Biochemist: The target is a carbon monoxide dehydrogenase from Chloroflexota, possibly just one domain of it, with this sequence: MKIEGEYTFDGPREDLWELVRDPEVLATCLPGTQSVQKMSDNEYAGEIKVRIGPISGTFSGQLFVTNEVPPVSCTLTVEGKGKVGFLKGIGNIDMIDQGGSKTLMKYTGEVQIGGKVASVGQRLFDTVSKGMTKQGLDKLNEILQARRTKN

The starting design is a 91-residue minibinder: EERFNYAFEFTPEQKRRAREFLRERGLENRENLFRFLRRQKGLDEKFVDEVERLFAEGLIDPVTVLELFRLYFKLKGNKDGFAFFREQIDQ

How does it sit?

Structural biologist: Its third and fourth helices lie against the target's helical stretch from Ser119 to Gln135, as does a loop near its N-terminus. It also reaches the target's Arg51 and Pro54. All structures here are computed, and each change is judged by a predicted assessment of the interface, not by measurement.

Biochemist: Take K46F, E50A and I60Q. What do the old residues touch?

Structural biologist: The binder's Lys46 lies against the target's Arg123, a like charge, and Ile60 touches the target's Pro54. Glu50 hydrogen-bonds to the target backbone at Arg123 and Leu124. Predicted affinity is lower than for the parent, the best design so far, and no reliable pose emerges. Alanine cannot make those hydrogen bonds, which may contribute.

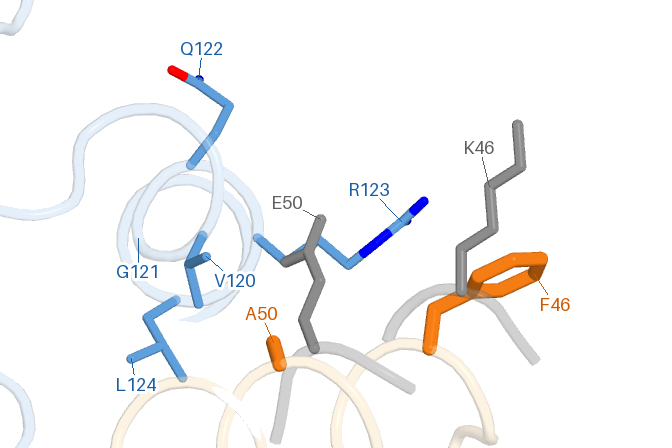
E50A and K46F near target residues Val120 to Leu124, with old side chains gray, new ones orange and target residues blue. These views use one predicted model apiece and draw its polar contacts as dashes; the discussion ignores those that don't recur across predictions.

Biochemist: What about E50L with L68R?

Structural biologist: Besides Glu50, this replaces the binder's Leu68, which rests on the target's Leu124 from helix 4. The pair is expected to hurt badly, and the placement is uncertain. Leucine cannot accept side-chain hydrogen bonds, and arginine may bring charge into a nonpolar contact.

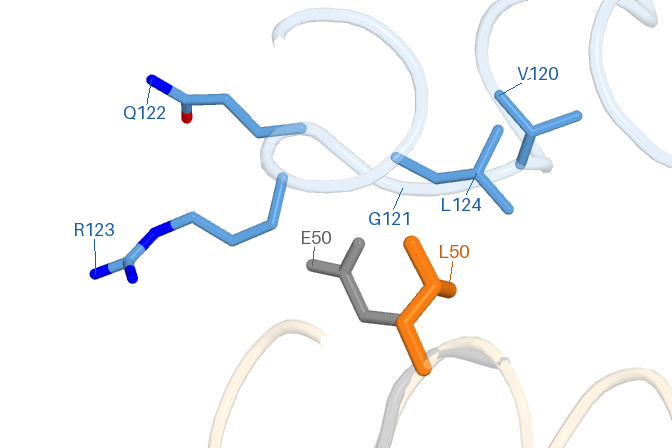
E50L overlaid on the parent's pose, near target residues Val120 to Leu124.

Biochemist: And R3K, F4E and E50D?

Structural biologist: In the binder's N-terminal loop, Arg3 has no lasting contact and Phe4 grazes the target's Lys49, while Glu50 bonds to the target backbone. Predicted affinity drops, with no dependable pose. Aspartate keeps the charge but may be too short, though the loop substitutions could also be responsible.

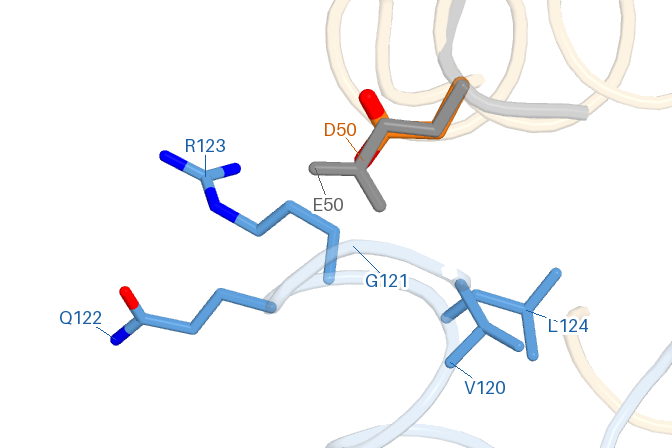
E50D overlaid on the parent's pose, near target residues Val120 to Leu124.

Biochemist: How do R3E, L54H and I60Y fare?

Structural biologist: The binder's Leu54 and Ile60 both touch the target's Pro54, with Leu54 also meeting its Val120; Arg3 is largely free. These are expected to hurt, and the docking is unresolved. Histidine and tyrosine may fit that small nonpolar patch poorly.

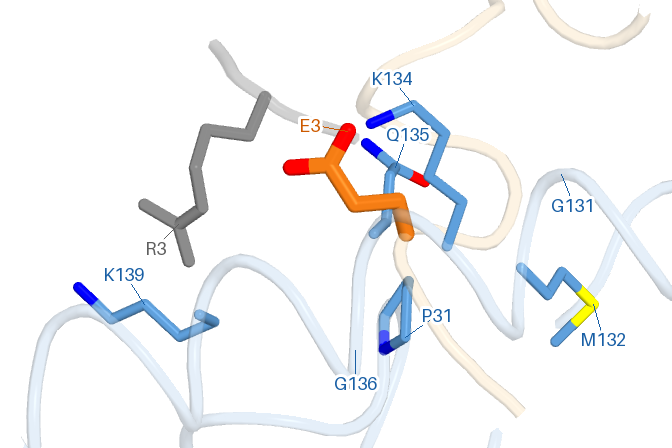
R3E overlaid on the parent's pose, with target residues including Pro31, Gln135 and Lys139.

Biochemist: Suppose we make A7V, L54V and L59V.

Structural biologist: The binder's Ala7 touches the target's Gln135, and both leucines meet the target's Pro54. The design has lower predicted affinity and no settled pose. All three stay nonpolar, so shape may matter, since valine branches close to the backbone.

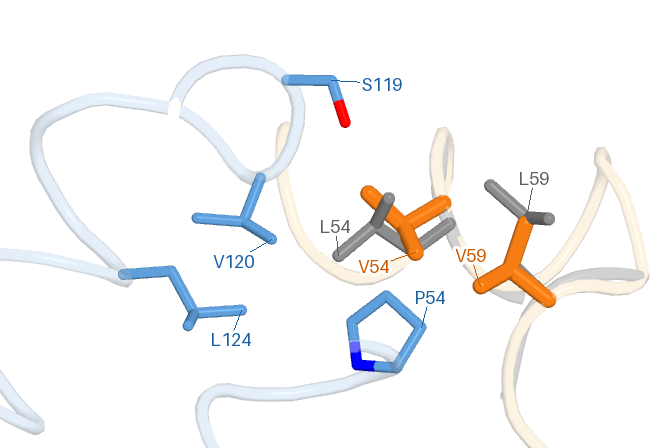
L54V and L59V overlaid on the parent's pose, near the target's Pro54, Ser119, Val120 and Leu124.

Biochemist: What happens with I60K and Y72T?

Structural biologist: The binder's Ile60 sits on the target's Pro54, and Tyr72 brushes the target's Thr127. Predicted affinity falls, without a trustworthy pose. A charged lysine is plausibly a poor partner for a proline ring, but Y72T is not tested separately.

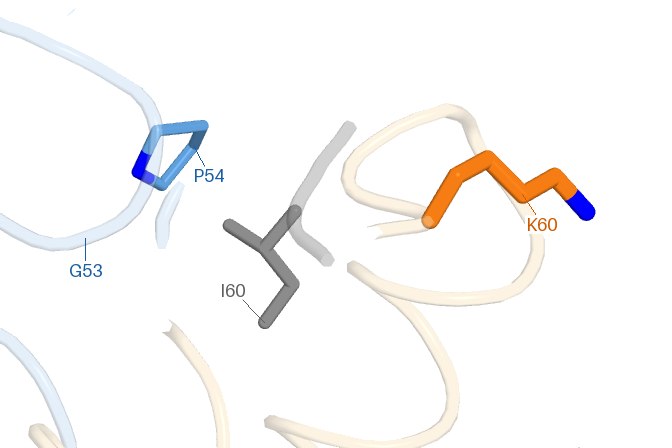
I60K overlaid on the parent's pose, beside the target's Gly53 and Pro54.

Biochemist: Consider E9M, D44T and L59S.

Structural biologist: The binder's Glu9 just reaches the target's Arg51, Asp44 forms a salt bridge with the target's Arg123, and Leu59 meets its Pro54. Predicted affinity is much lower, and the binder has no clear placement. Removing acids near arginines could cost attraction, and serine makes a nonpolar contact polar.

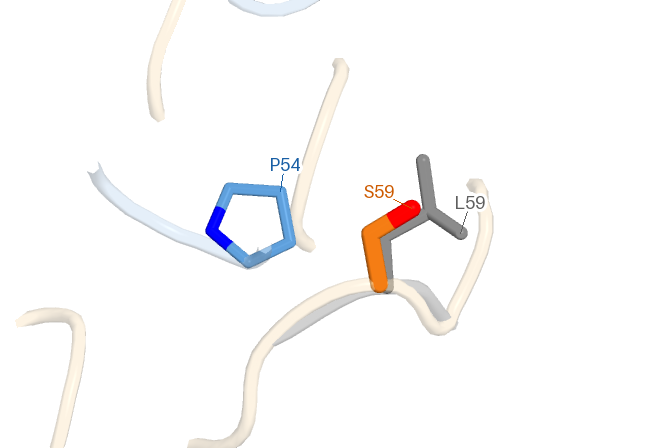
L59S overlaid on the parent's pose, beside the target's Pro54.

Biochemist: And R3S, A7N and E50Y?

Structural biologist: The binder's Arg3 has no steady partner, Ala7 touches the target's Gln135, and Glu50 bonds to the target backbone. This combination is expected to hurt and yields no firm pose. Tyrosine's bulky, neutral ring probably cannot stand in for a carboxylate.

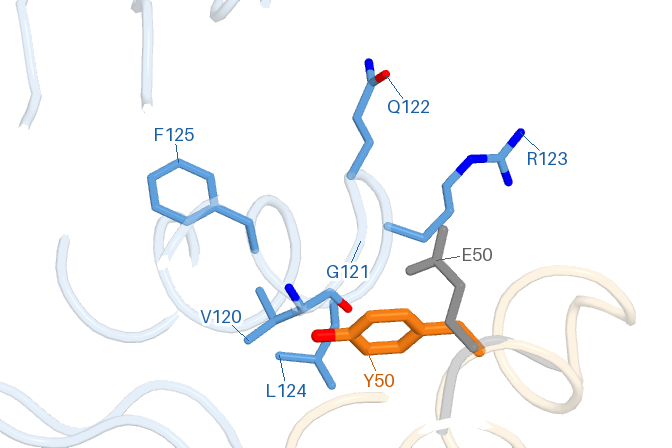
E50Y overlaid on the parent's pose, near target residues Val120 to Phe125.

Biochemist: What about R3D with D44Q?

Structural biologist: Of these binder residues, only Asp44 has a steady partner, the target's Arg123. Predicted affinity goes down, and the pose is uncertain. Neutral glutamine cannot keep the salt bridge, a plausible cause, although R3D may contribute.

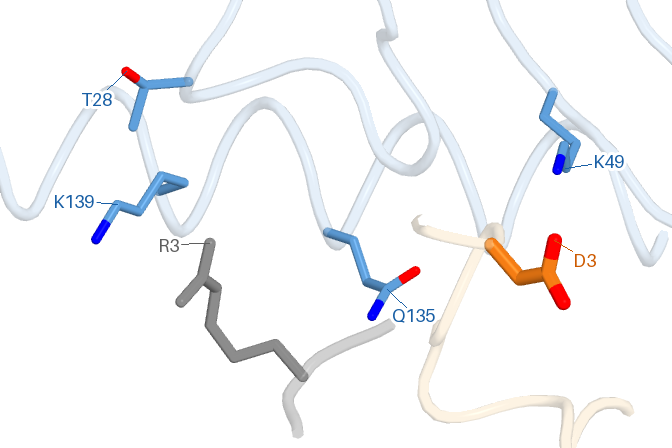
R3D overlaid on the parent's pose, with the target's Thr28, Lys49, Gln135 and Lys139.

Biochemist: How about F4Y and L75V?

Structural biologist: The binder's Phe4 grazes the target's Lys49, and Leu75, in helix 4, lies on the target's Thr127, Lys130 and Gly131. Predicted affinity is higher, so this becomes the parent. The pose shifts: Val75 touches only Lys130, and Tyr4 has no stable contact. The binder's Asn5 now meets the target's Pro31, and its Lys76 nears Lys130. The smaller valine may let the helix settle differently, but the contacts offer no clear explanation.

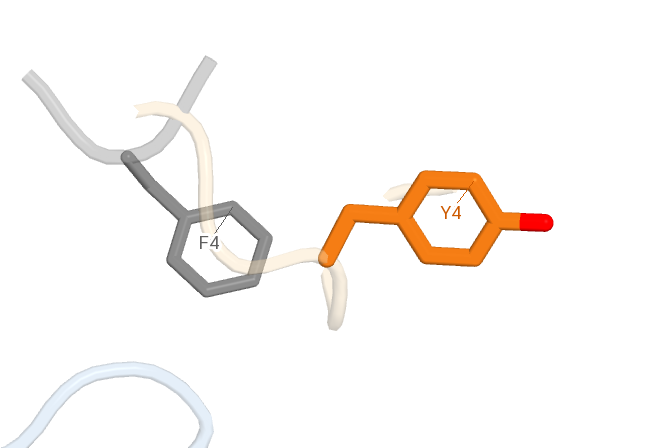
F4Y, with the old binder overlaid on the new pose and no target residue close enough to draw.

Biochemist: On that parent, what do E50I and R53H do?

Structural biologist: Both positions are in the binder's helix 3. Glu50 now bonds to the target backbone from Gln122 to Leu124, and Arg53 to that of Ser119. Predicted affinity falls sharply, with no credible pose. Glu50 seems to cap the start of a target helix, where free backbone amides suit a carboxylate, and isoleucine cannot do that.

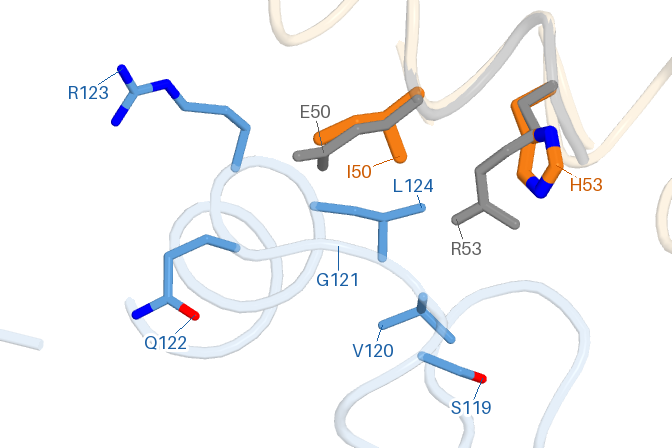
E50I and R53H overlaid on the parent's pose, near target residues Ser119 to Leu124.

Biochemist: And F8S with L68N?

Structural biologist: The binder's Phe8 covers the target's Val128, Gly131 and Met132, while Leu68 touches the target's Gly53 and Leu124. These are expected to hurt a great deal, and the docking is unresolved. Small polar side chains would probably leave that nonpolar surface poorly covered.

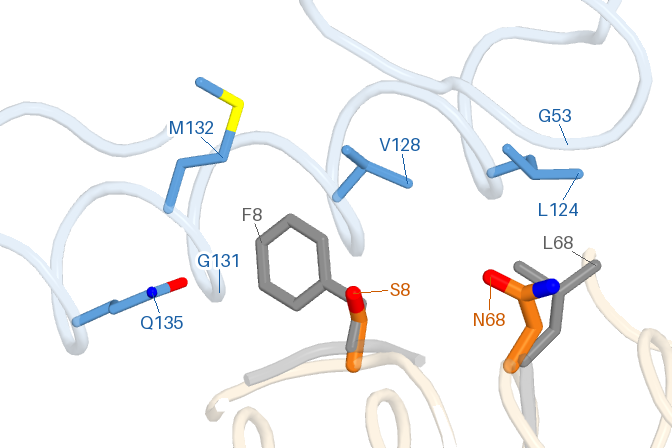
F8S and L68N overlaid on the parent's pose, with target residues including Leu124, Val128 and Met132.

Biochemist: Take F47G and E50W.

Structural biologist: The binder's Phe47 lies across the target's Arg123, Leu124 and Thr127, beside Glu50 and its backbone bonds. Predicted affinity is far lower, with no reliable placement. Glycine removes the ring and may loosen helix 3, while tryptophan probably cannot serve as a cap.

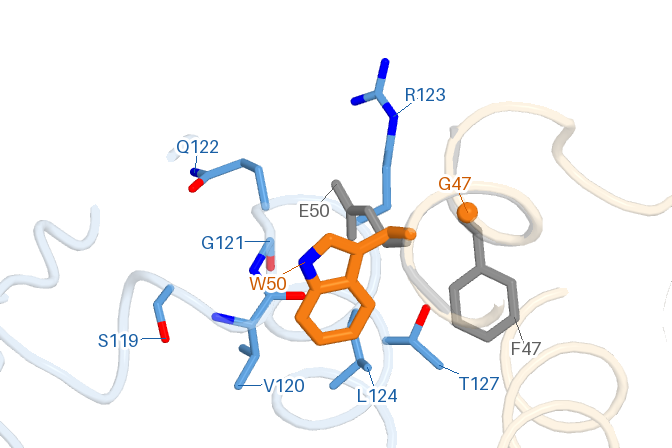
E50W and F47G overlaid on the parent's pose, near target residues Ser119 to Leu124 and Thr127.

Biochemist: What of R3I, R53T and K76Y?

Structural biologist: The binder's Arg3 now touches the target's Gln34 near its Lys49, Arg53 bonds to the target's Ser119 backbone, and Lys76 is close to the target's Lys130. Predicted affinity is about the same, so the parent stays. Tyr76 rests on Thr127 and Lys130, Ile3 and Thr53 have no steady partners, and the binder's Asn5 leaves the target's Pro31. Gains and losses may cancel, or these contacts may matter little.

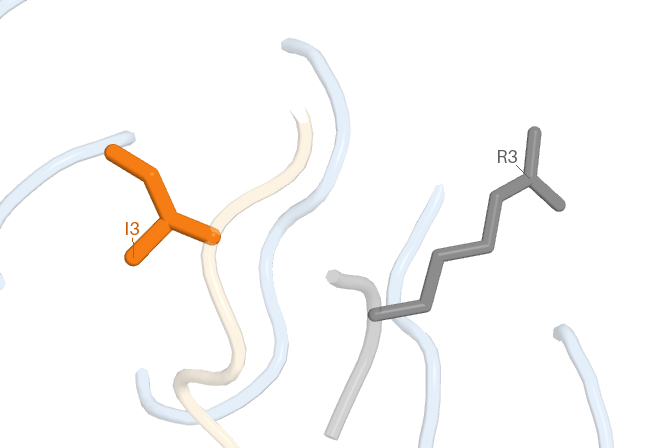
R3I, with the old binder overlaid on the new pose and no target residue close enough to draw.

Biochemist: How do Y6L and A7P fare?

Structural biologist: In the binder's loop, Tyr6 has no lasting contact and Ala7 touches the target's Gln135. The pair is expected to help and is carried forward. Leu6 lies against the target's Arg51, and Pro7 covers the target's Val128, Gly131 and Met132, though Asn5 loses the target's Pro31. Proline may stiffen the loop while filling the space over the glycine, but either substitution could supply the gain.

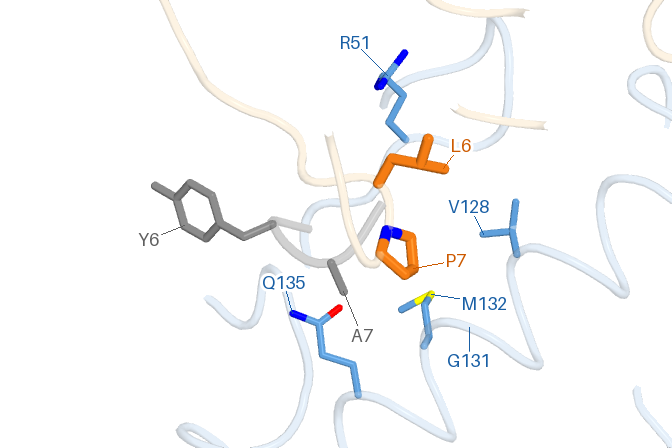
A7P and Y6L with the target's Arg51, Val128, Gly131, Met132 and Gln135.

Biochemist: And K46L, R53K and E67R?

Structural biologist: The binder's Lys46 lies against the target's Arg123, Arg53 bonds to the target's Ser119 backbone, and Glu67 pairs with the target's Arg51. Predicted affinity is essentially unchanged, and the parent is kept. Leu46 still touches Arg123, while Lys53 and Arg67 lack steady partners. The pose shifts, bringing the binder's Glu2, Tyr4 and Asn5 to the target's Arg51, Gly53 and Lys49 respectively. Those contacts and the relieved repulsion at Arg123 may offset the losses.

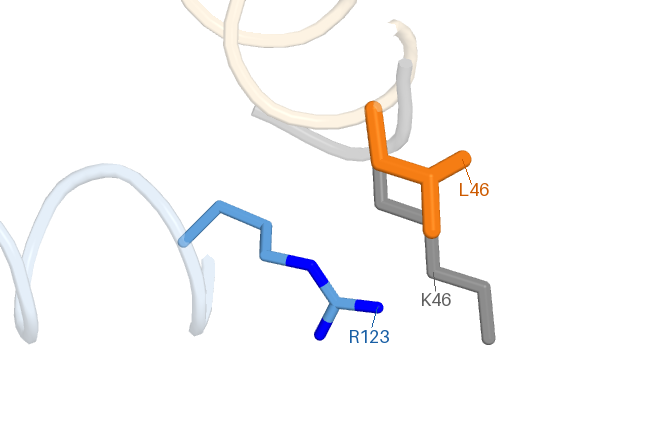
K46L beside the target's Arg123.

Biochemist: What about P7A with F8H?

Structural biologist: The binder's Pro7 covers the target's Val128, Gly131 and Met132, and Phe8 now meets Gly131, Lys134 and Gln135. Predicted affinity drops steeply, and no dependable pose remains. Earlier parents carry Ala7, which casts suspicion on the more polar histidine, though losing proline may add to the damage.

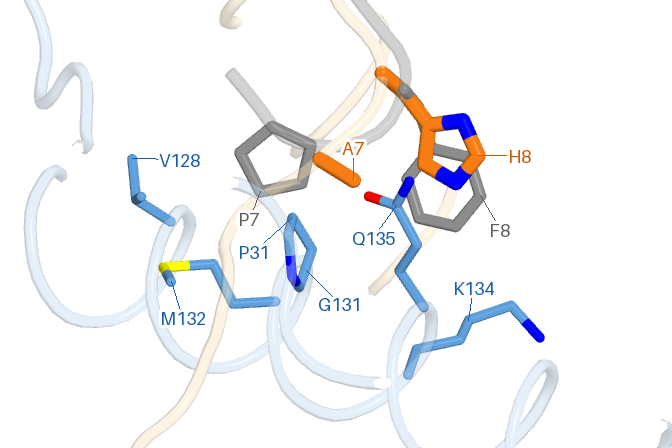
F8H and P7A overlaid on the parent's pose, with target residues including Val128, Met132 and Gln135.

Biochemist: Consider K46E, L59A and K76E.

Structural biologist: The binder's Lys46 faces the target's Arg123, Leu59 touches the target's Pro54, and Lys76 currently has no steady contact. Predicted affinity rises, making this the parent. Glu46 forms a salt bridge with Arg123, and Glu76 forms one with the target's Lys130 despite the target's nearby Asp126. Ala59 still reaches Pro54, and the binder's Asn5 gains a backbone hydrogen bond with the target's Arg51. Complementary charge is the likely reason, though no substitution is isolated.

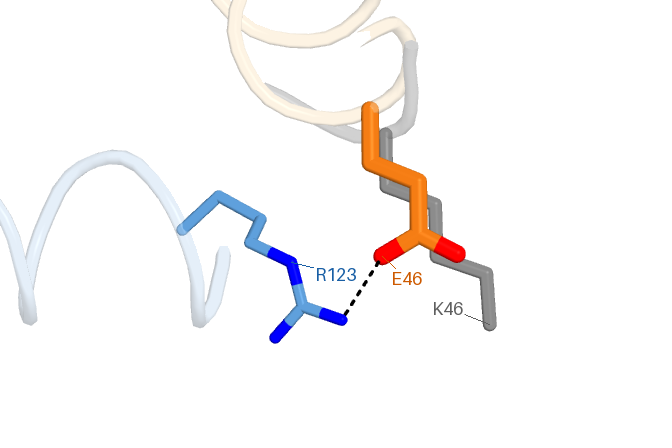
K46E beside the target's Arg123.

Biochemist: Which design is best overall?

Structural biologist: That one, combining F4Y, Y6L, A7P, K46E, L59A, L75V and K76E. Its predicted affinity is far higher than at the start, and its modelled interface is confident. Its sequence is: EERYNLPFEFTPEQKRRAREFLRERGLENRENLFRFLRRQKGLDEEFVDEVERLFAEGAIDPVTVLELFRLYFKVEGNKDGFAFFREQIDQ

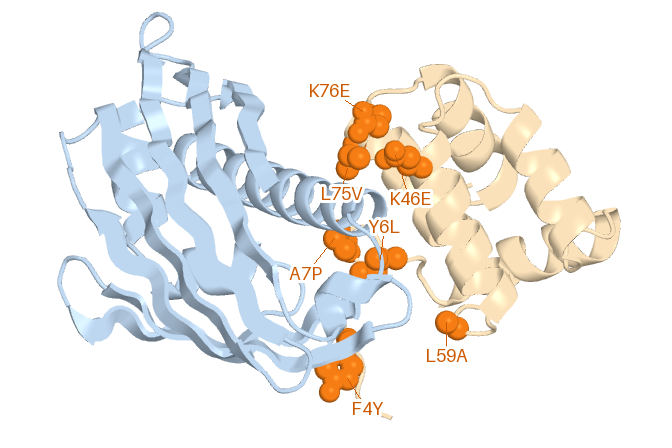
The final complex, with the target pale blue, the binder pale orange and side chains that differ from the start as orange spheres.

Biochemist: So what does this target want from a binder?

Structural biologist: The predictions favor acids facing its basic residues: binder Asp44 and Glu46 at Arg123, and Glu76 at Lys130. Binder Glu9 and Glu67 also pair with the target's Arg51, although Glu67 appears replaceable, as does the binder's Arg53. They favor keeping the binder's Glu50 against the target backbone at Gln122 to Leu124, since every design replacing it has lower predicted affinity.

They also favor nonpolar cover along the target helix, from binder Pro7, Phe8, Phe47, Leu71 and Val75. Binder Leu54, Ala59 and Ile60 surround the target's Pro54, while Tyr4 and Leu6 lie along the target's strands around Lys49 and Arg51. The predictions argue against neutralizing binder position 44, removing the ring at 47, or putting polar side chains at 8, 54, 60 or 68. Because substitutions always come in groups, each preference remains an inference.